Q: Which surface of the target does this binder cover? The target is a helicase associated domain-containing protein from Streptomycetaceae, possibly just one domain of it, and the binder is a 66-residue minibinder.

Target sequence: MERARRRERARSSQWTTTWASNLAAARQYAERGGHLDVPRSHVETIDGTAHTLGIFIANQRARRAGLAPERVAELTALGMRWG

Starting binder: PLTDEEKARIAEMIDELGAKIARILTAMGAGGASGAEMRYLRRAERDAREELDALLEILEEDEDAQ

In silico complex, binder last:
Amino acid sequence: MERARRRERARSSQWTTTWASNLAAARQYAERGGHLDVPRSHVETIDGTAHTLGIFIANQRARRAGLAPERVAELTALGMRWG
Amino acid sequence: PLTDEEKARIAEMIDELGAKIARILTAMGAGGASGAEMRYLRRAERDAREELDALLEILEEDEDAQ
């Protein structure tokens, strides 16, 4: 008998990697141009899944002071300009 | 000016709206939606984007004022 608990753990793991999936979208964008000056309206698609990358980047830039240092470092490594 | 707690909550709201928009866009791209469903999804996307833009402007204006 299949347990809903296994499916719930898989869903939870997927949601806890939301930063990782947004970062993957940012990386894909940066690989093309070497920067993260993403238009706010931009949507990046990875394997048929839409990512609202422009919104993601704008949000991180606006809330930089509240970001964990490791998240700041990850975006900076991809070419994020904070100013 | 916004407190740190207020900024964090607004940023969370923006993250949630961004995730909602992404789900709507993926659903529109998956196929199978009727014309009425597509019209509903497009309106839902527009409404969510408008709300998100307002929240993001609040964060950006506060950051500029600091």

A: It covers a target helix running from Ile55 to Arg63, the neighboring strands carrying Val43, Ala50 and Thr52, and a loop bearing Arg40. The binder's first helix lies across the target's helix and strands, while its second meets the helix and loop. Every structure and outcome here is computed, not measured.

Q: The starting binder is our working design. What does L56H, in its second helix, do?

A: It is predicted to destabilize the complex greatly. Leu56 rests against the target's Arg40 and Ala58, whereas histidine only grazes Arg40, and the binder's Leu59 loses its packing against target Ala62. Histidine is probably too polar for this patch.

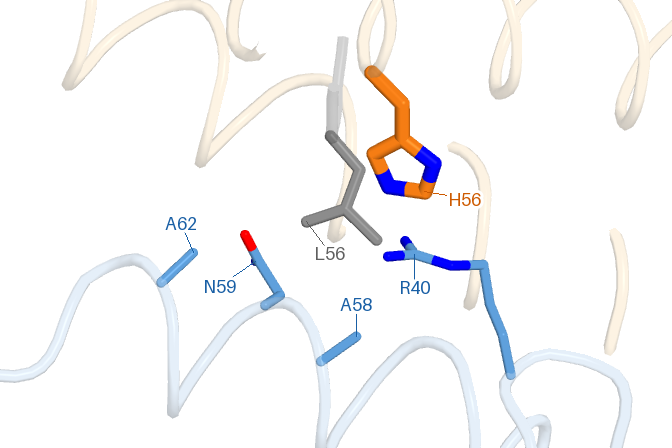
L56H beside target Arg40, Ala58, Asn59 and Ala62, with the old side chain in gray, the new one in orange and target residues in blue. Throughout, dashed lines are the polar contacts of just the one model drawn; some don't hold up in repeat predictions, and the text doesn't count them.

Q: What about L56I, L59K and E60S together?

A: A large destabilization is predicted. The original leucines cover the target's Arg40, Ala58 and Ala62, and Glu60 forms a salt bridge with Arg40. The variant cannot be placed reliably on the target, and no single mutation can take the blame.

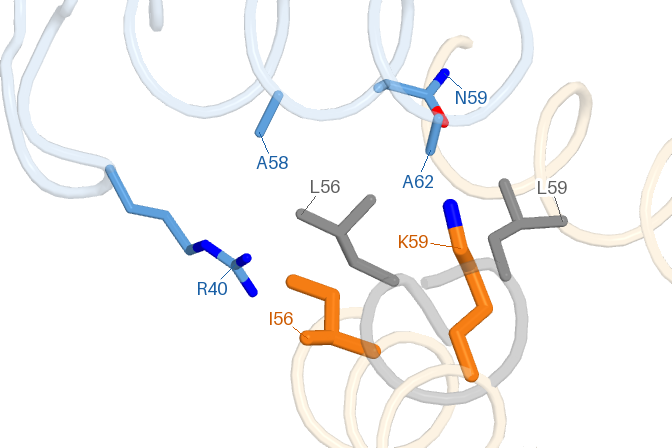
L56I and L59K with target Arg40, Ala58, Asn59 and Ala62.

Q: How does L25A, in the first helix, fare?

A: This step is predicted to destabilize the complex. Leu25 lies against Val43 and Ala50 on the target's strands, but alanine hardly reaches Ala50, likely leaving that hydrophobic patch uncovered. The salt bridge from binder Asp15 to target Arg63 also disappears.

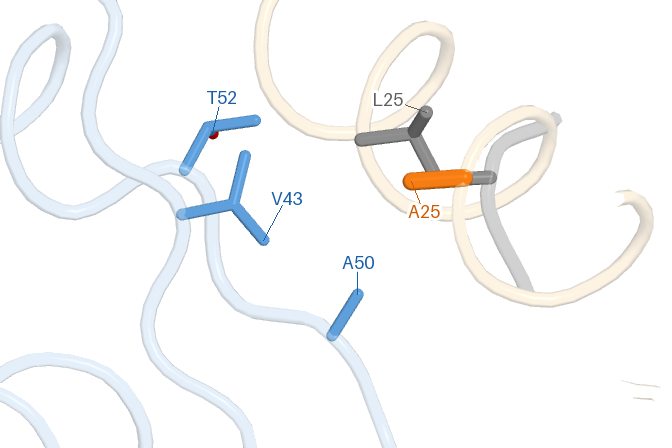
L25A with target Val43, Ala50 and Thr52.

Q: And G18Q, midway along that helix?

A: The prediction is a much less stable complex. Gly18 hydrogen-bonds through its backbone to target Thr52. Glutamine also bonds to Thr52 and adds packing against Ile55 and Phe56, but binder Ala11 and Thr26 lose their hydrogen bonds to target Asn59 and Ala50. The added bulk may prevent the helix from seating closely, so local gains cost contacts on either side.

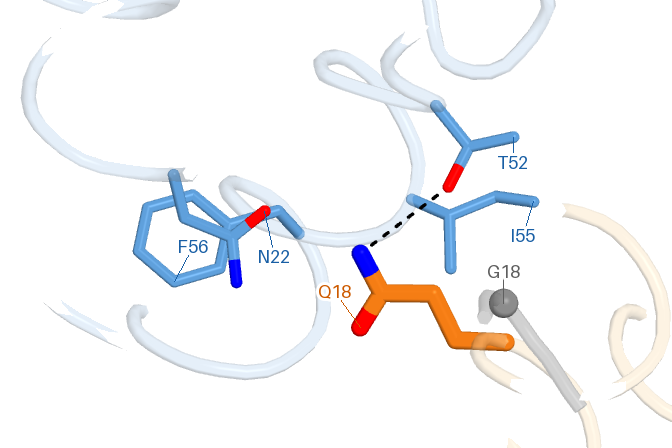
G18Q with target Asn22, Thr52, Ile55 and Phe56.

Q: What happens with I14Q, a turn earlier?

A: It is predicted to destabilize the complex severely. Ile14 sits against target Asn59, and with glutamine the binder has no dependable placement. Although Asn59 is polar, it seems better served here by a snug nonpolar neighbor than by another amide.

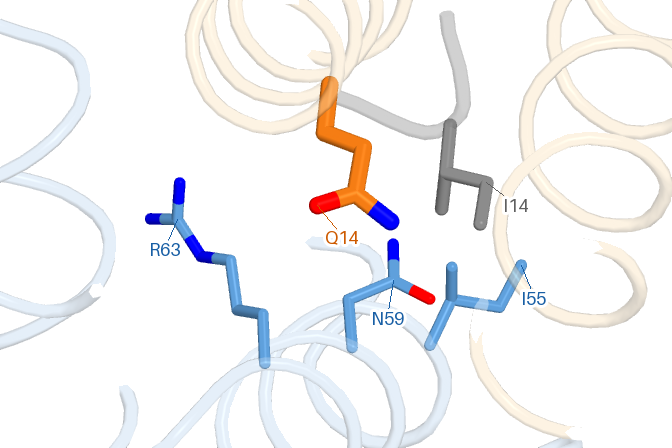
I14Q with target Ile55, Asn59 and Arg63.

Q: Back in the second helix, what does L56A do?

A: Destabilization is predicted, though less than with histidine. Alanine gives up leucine's contact with target Ala58 and only brushes Arg40. Binder Leu59 and Glu60 lose their hold on Ala62 and Arg40, which a new hydrogen bond from Asp15 to target Gln60 does not offset. A methyl group is probably too small to fill the site.

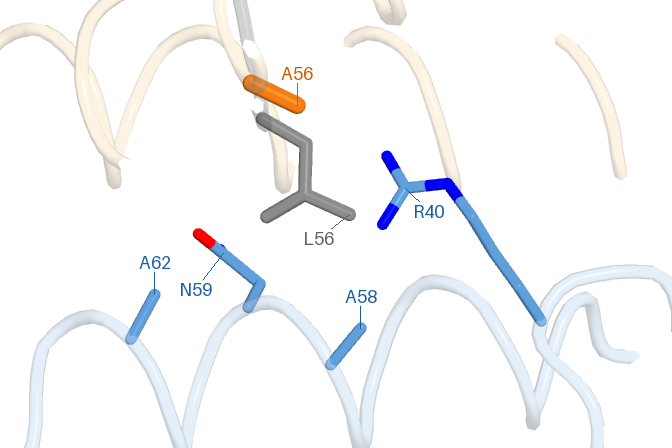
L56A with target Arg40, Ala58, Asn59 and Ala62.

Q: What about A22I in the first helix?

A: This mutation is predicted to destabilize the complex strongly. Ala22 makes only light contact with target Ala50 and Thr52, and the isoleucine variant finds no well-defined position. Light contact need not mean spare room: a branched side chain may simply not fit against the strands.

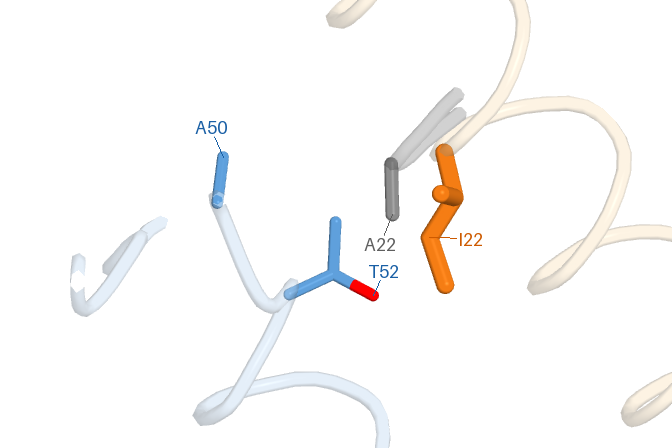
A22I with target Ala50 and Thr52.

Q: And E60M, late in the second helix?

A: Predicted stability is essentially unchanged, and the mutation is not kept. Glutamate's salt bridge to target Arg40 gives way to glancing contacts with Arg40 and Ala62. That bridge apparently adds little, as is common for charge pairs exposed to water.

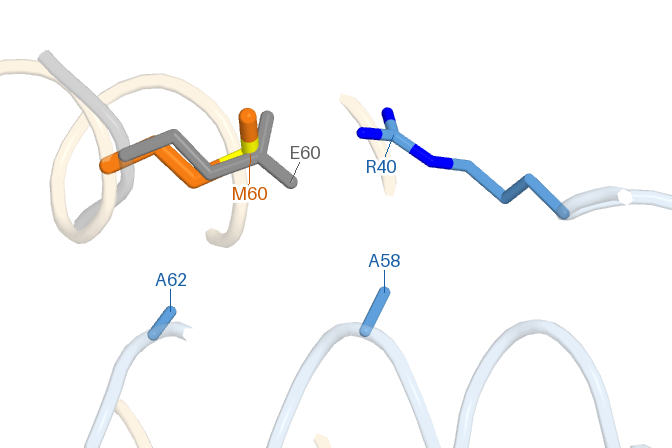
E60M with target Arg40, Ala58 and Ala62.

Q: How does T26R, near the end of the first helix, compare?

A: It is predicted to destabilize the complex. Thr26 hydrogen-bonds to the backbone of target Ala50, while arginine merely skims Thr49 and Ala50, and binder Leu25 slips off Ala50 too. A short hydroxyl-bearing side chain seems better matched to this strand than a long, flexible one.

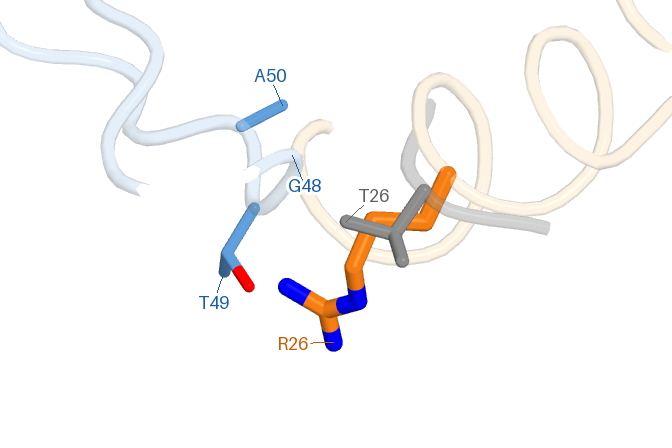
T26R with target Gly48, Thr49 and Ala50.

Q: The working design is still the starting sequence. What does L56Y do?

A: It is predicted to stabilize the complex greatly, and this variant becomes the working design. Tyrosine only brushes target Arg40 and Ile55, where leucine lay against Arg40 and Ala58. Elsewhere, binder Glu12 gains a salt bridge to Arg63, Asp15 a hydrogen bond to Gln60, and Ala22 packing against His51. Binder Leu25, Leu59 and Glu60 lose their respective interactions with Ala50, Ala62 and Arg40. The ring may reseat the binder, but these contacts do not readily explain so large a gain.

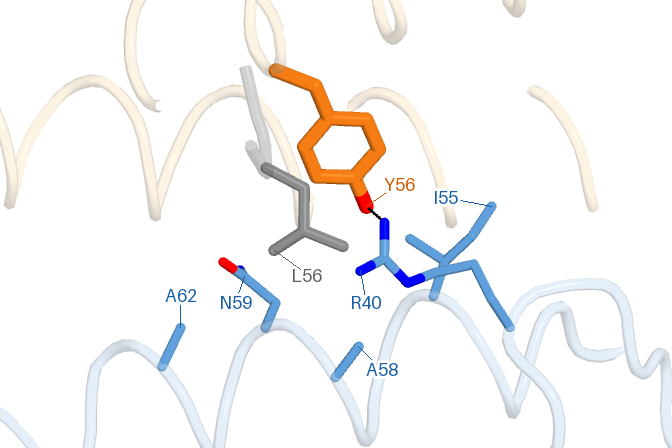
L56Y with target Arg40, Ile55, Ala58, Asn59 and Ala62.

Q: With Tyr56 in place, what comes of G18H?

A: Severe destabilization is predicted. Glycine's backbone bonds to target Thr52, but with histidine the binder's placement becomes uncertain. As with glutamine, the likely trouble is a side chain where the helix needs to approach closely.

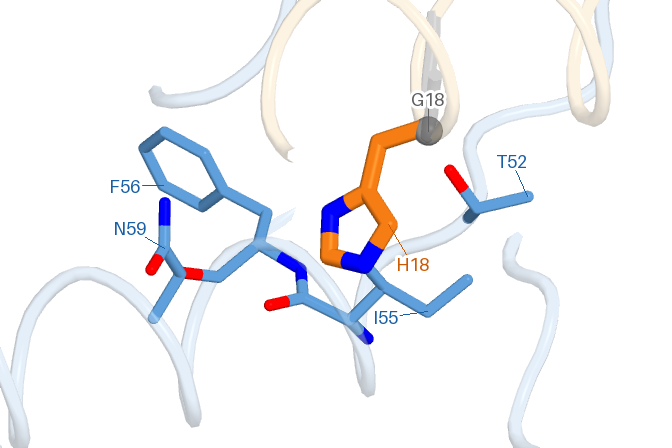
G18H, laid onto the earlier design's pose, with target Thr52, Ile55, Phe56 and Asn59.

Q: And L25H?

A: The complex is predicted to be strongly destabilized. Histidine keeps leucine's contact with target Val43, and binder Arg49 and Glu60 gain polar links to the Ser41 backbone and Arg40. However, binder Ala11 and Ile14 lose their interactions with Asn59, and Glu12 its bridge to Arg63. A polar ring on this hydrophobic patch may tilt the first helix.

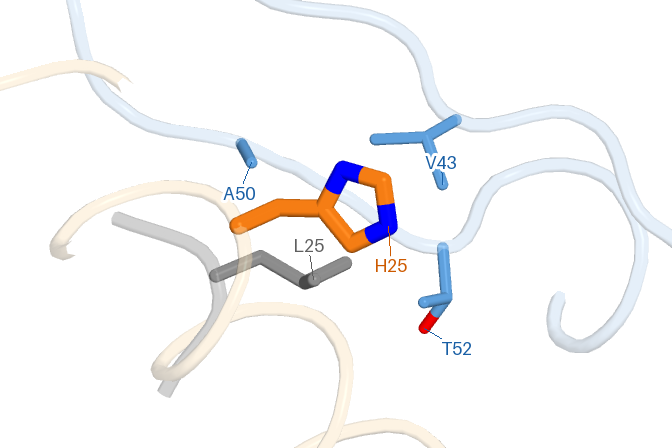
L25H with target Val43, Ala50 and Thr52.

Q: What does A11E, early in the first helix, do?

A: It is predicted to destabilize the complex greatly. Ala11 makes a backbone hydrogen bond to target Asn59 and nestles against Arg63, while the glutamate variant has no trustworthy arrangement. An acid near arginine looks attractive, but small size probably matters more here.

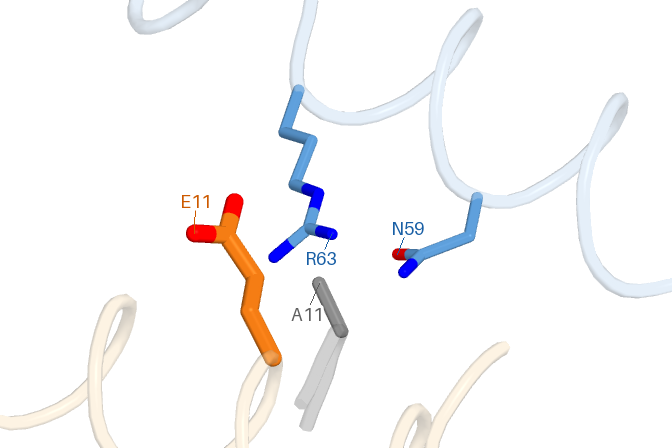
A11E with target Asn59 and Arg63.

Q: What about D15Y, one turn along?

A: Here the prediction is a large destabilization. Asp15 hydrogen-bonds to target Asn59 and Gln60 and pairs with the charge of Arg63. With tyrosine, no clear binding geometry emerges, presumably because a bulky neutral ring cannot replace a compact carboxylate in that network.

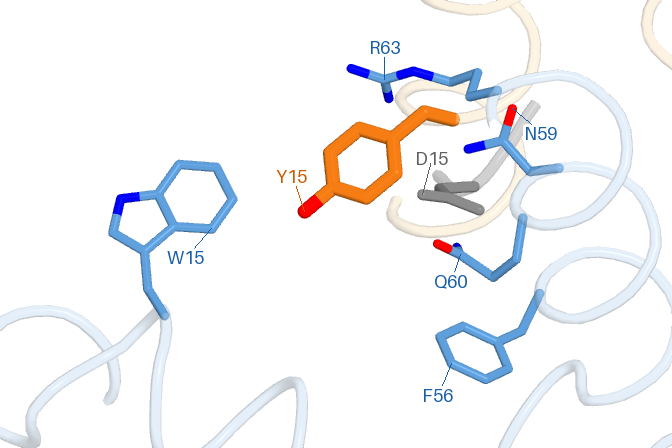
D15Y with target Trp15, Phe56, Asn59, Gln60 and Arg63.

Q: How does Y56F fare?

A: This step is predicted to stabilize the complex, and Phe56 joins the working design. Where tyrosine skimmed the surface, phenylalanine settles against target Arg40, Ala58 and Asn59. Binder Glu60 regains its bridge to Arg40, although Glu12 and Ala22 lose their links to Arg63 and His51. Removing the hydroxyl probably lets the ring lie closer without burying a polar group.

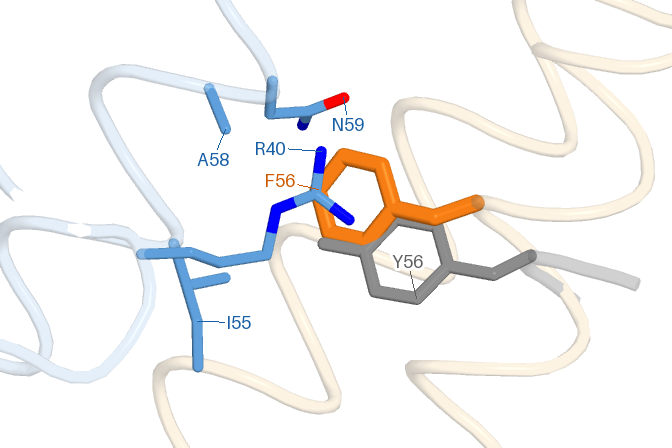
Y56F with target Arg40, Ile55, Ala58 and Asn59.

Q: And D64A, near the binder's C-terminus?

A: It is predicted to leave stability about the same, so the working design stays as it is. Neither side chain has a lasting contact with the target, which fits that result, though binder Leu25 recovers its packing against Ala50.

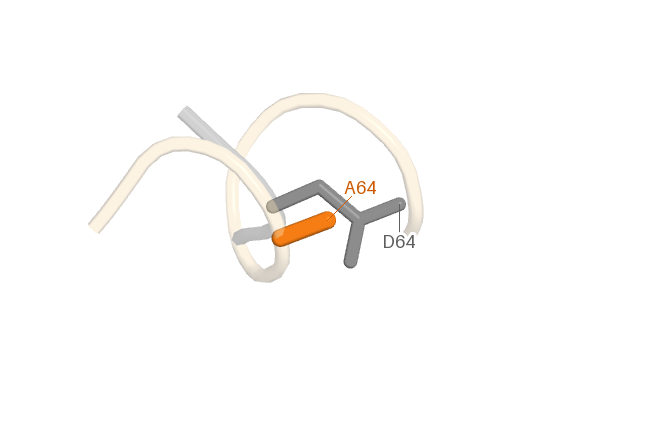
D64A, with no target residue near enough to be drawn.

Q: What does I21M do in the first helix?

A: No appreciable change is predicted, and Ile21 stays. Both side chains rest on target Thr52, suggesting that this position tolerates some variety in hydrophobic shape.

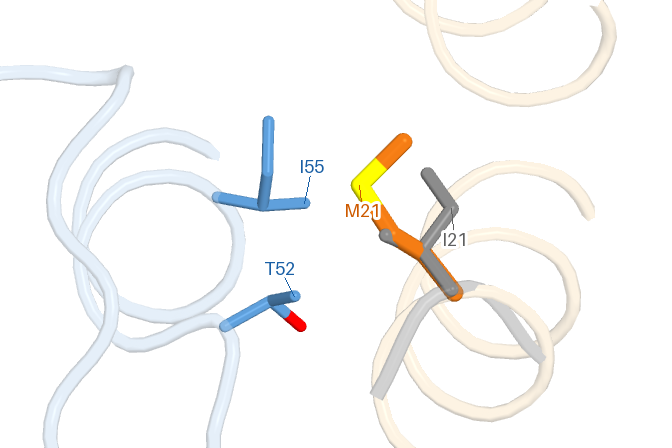
I21M with target Thr52 and Ile55.

Q: What about combining E12N, L52T and D64A?

A: Together they are predicted to stabilize the complex, and all three enter the working design. In the first helix, Glu12 had no persistent partner, whereas Asn12 hydrogen-bonds to target Arg63. In the second, the binder's new Thr52 lies against target Ile55 as leucine did, and position 64 remains out of contact. Binder Leu25 also regains Ala50. The new hydrogen bond may help, but only D64A has a step of its own, a neutral one, so the credit cannot be assigned.

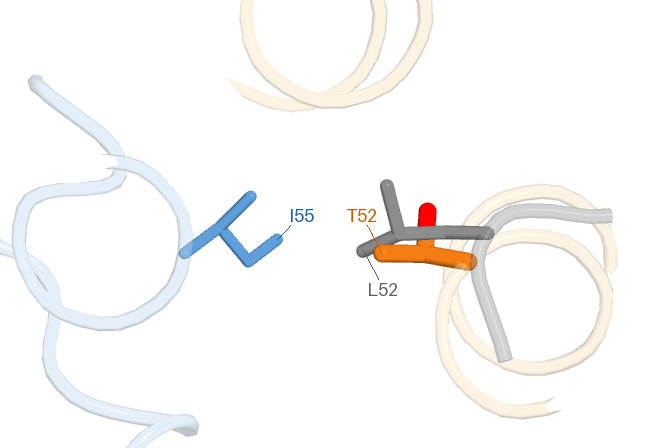
The binder's L52T with target Ile55.

Q: And N12Q, D15N and L59G together?

A: They are predicted to destabilize the complex severely. Beforehand, Asn12 bonds to target Arg63, Asp15 engages Asn59 and Arg63, and Leu59 just grazes Ala62. Afterward, the binder cannot be positioned with confidence. Losing Asp15's charge could matter, as could a helix-weakening glycine or the longer amide at position 12, but this step does not separate them.

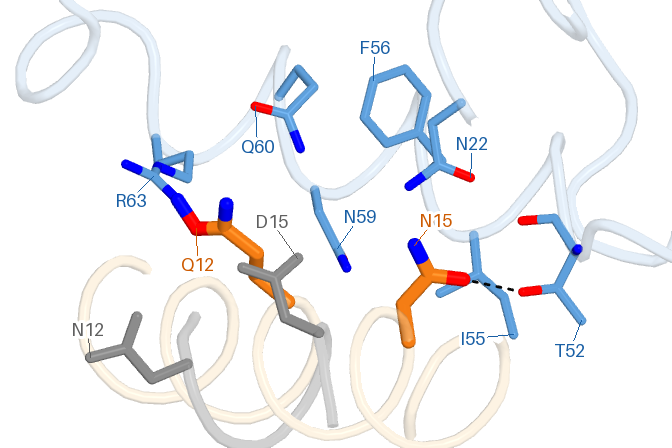
D15N and N12Q with target residues including Phe56, Asn59, Gln60 and Arg63.

Q: Which design comes out best overall?

A: The one carrying E12N, L52T, L56F and D64A relative to the start. It is predicted to form a far more stable complex, with a confidently modelled interface.

Final binder: PLTDEEKARIANMIDELGAKIARILTAMGAGGASGAEMRYLRRAERDAREETDALFEILEEDEAAQ

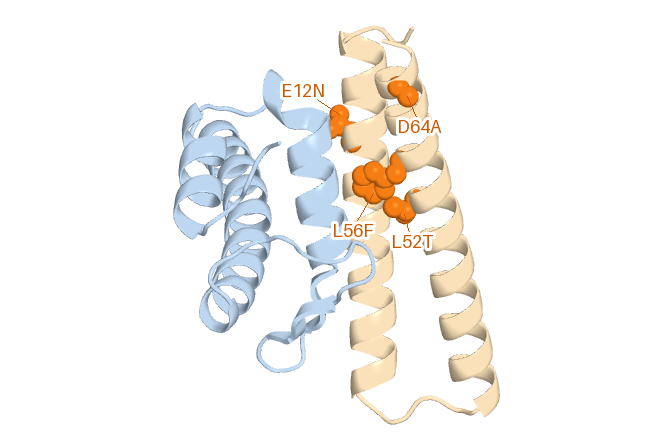
The whole final complex, with the target in pale blue, the binder in pale orange and side chains that differ from the start as orange spheres.

Q: So what does this target want from a binder?

A: The predictions favor a first helix that lies close to the target, with small residues at Ala11, Gly18 and Ala22. Around target Asn59 and Arg63, they favor a nonpolar Ile14 and a compact, acidic Asp15. Along the strands, they favor isoleucine or methionine at binder position 21, leucine at 25, and threonine at 26 to bond with the target's backbone.

On the second helix, the clearest preference is an aromatic, largely nonpolar side chain at position 56, best of all phenylalanine, which in the final design covers target Arg40, Ile55, Ala58 and Asn59. The binder's Asn12 and Thr52 are supported only as part of a combination, while positions 60 and 64 appear tolerant. The predictions argue against adding bulk where the first helix sits close, replacing Asp15 with a large neutral ring, putting glutamine at 14, or using histidine or alanine at 25 or 56.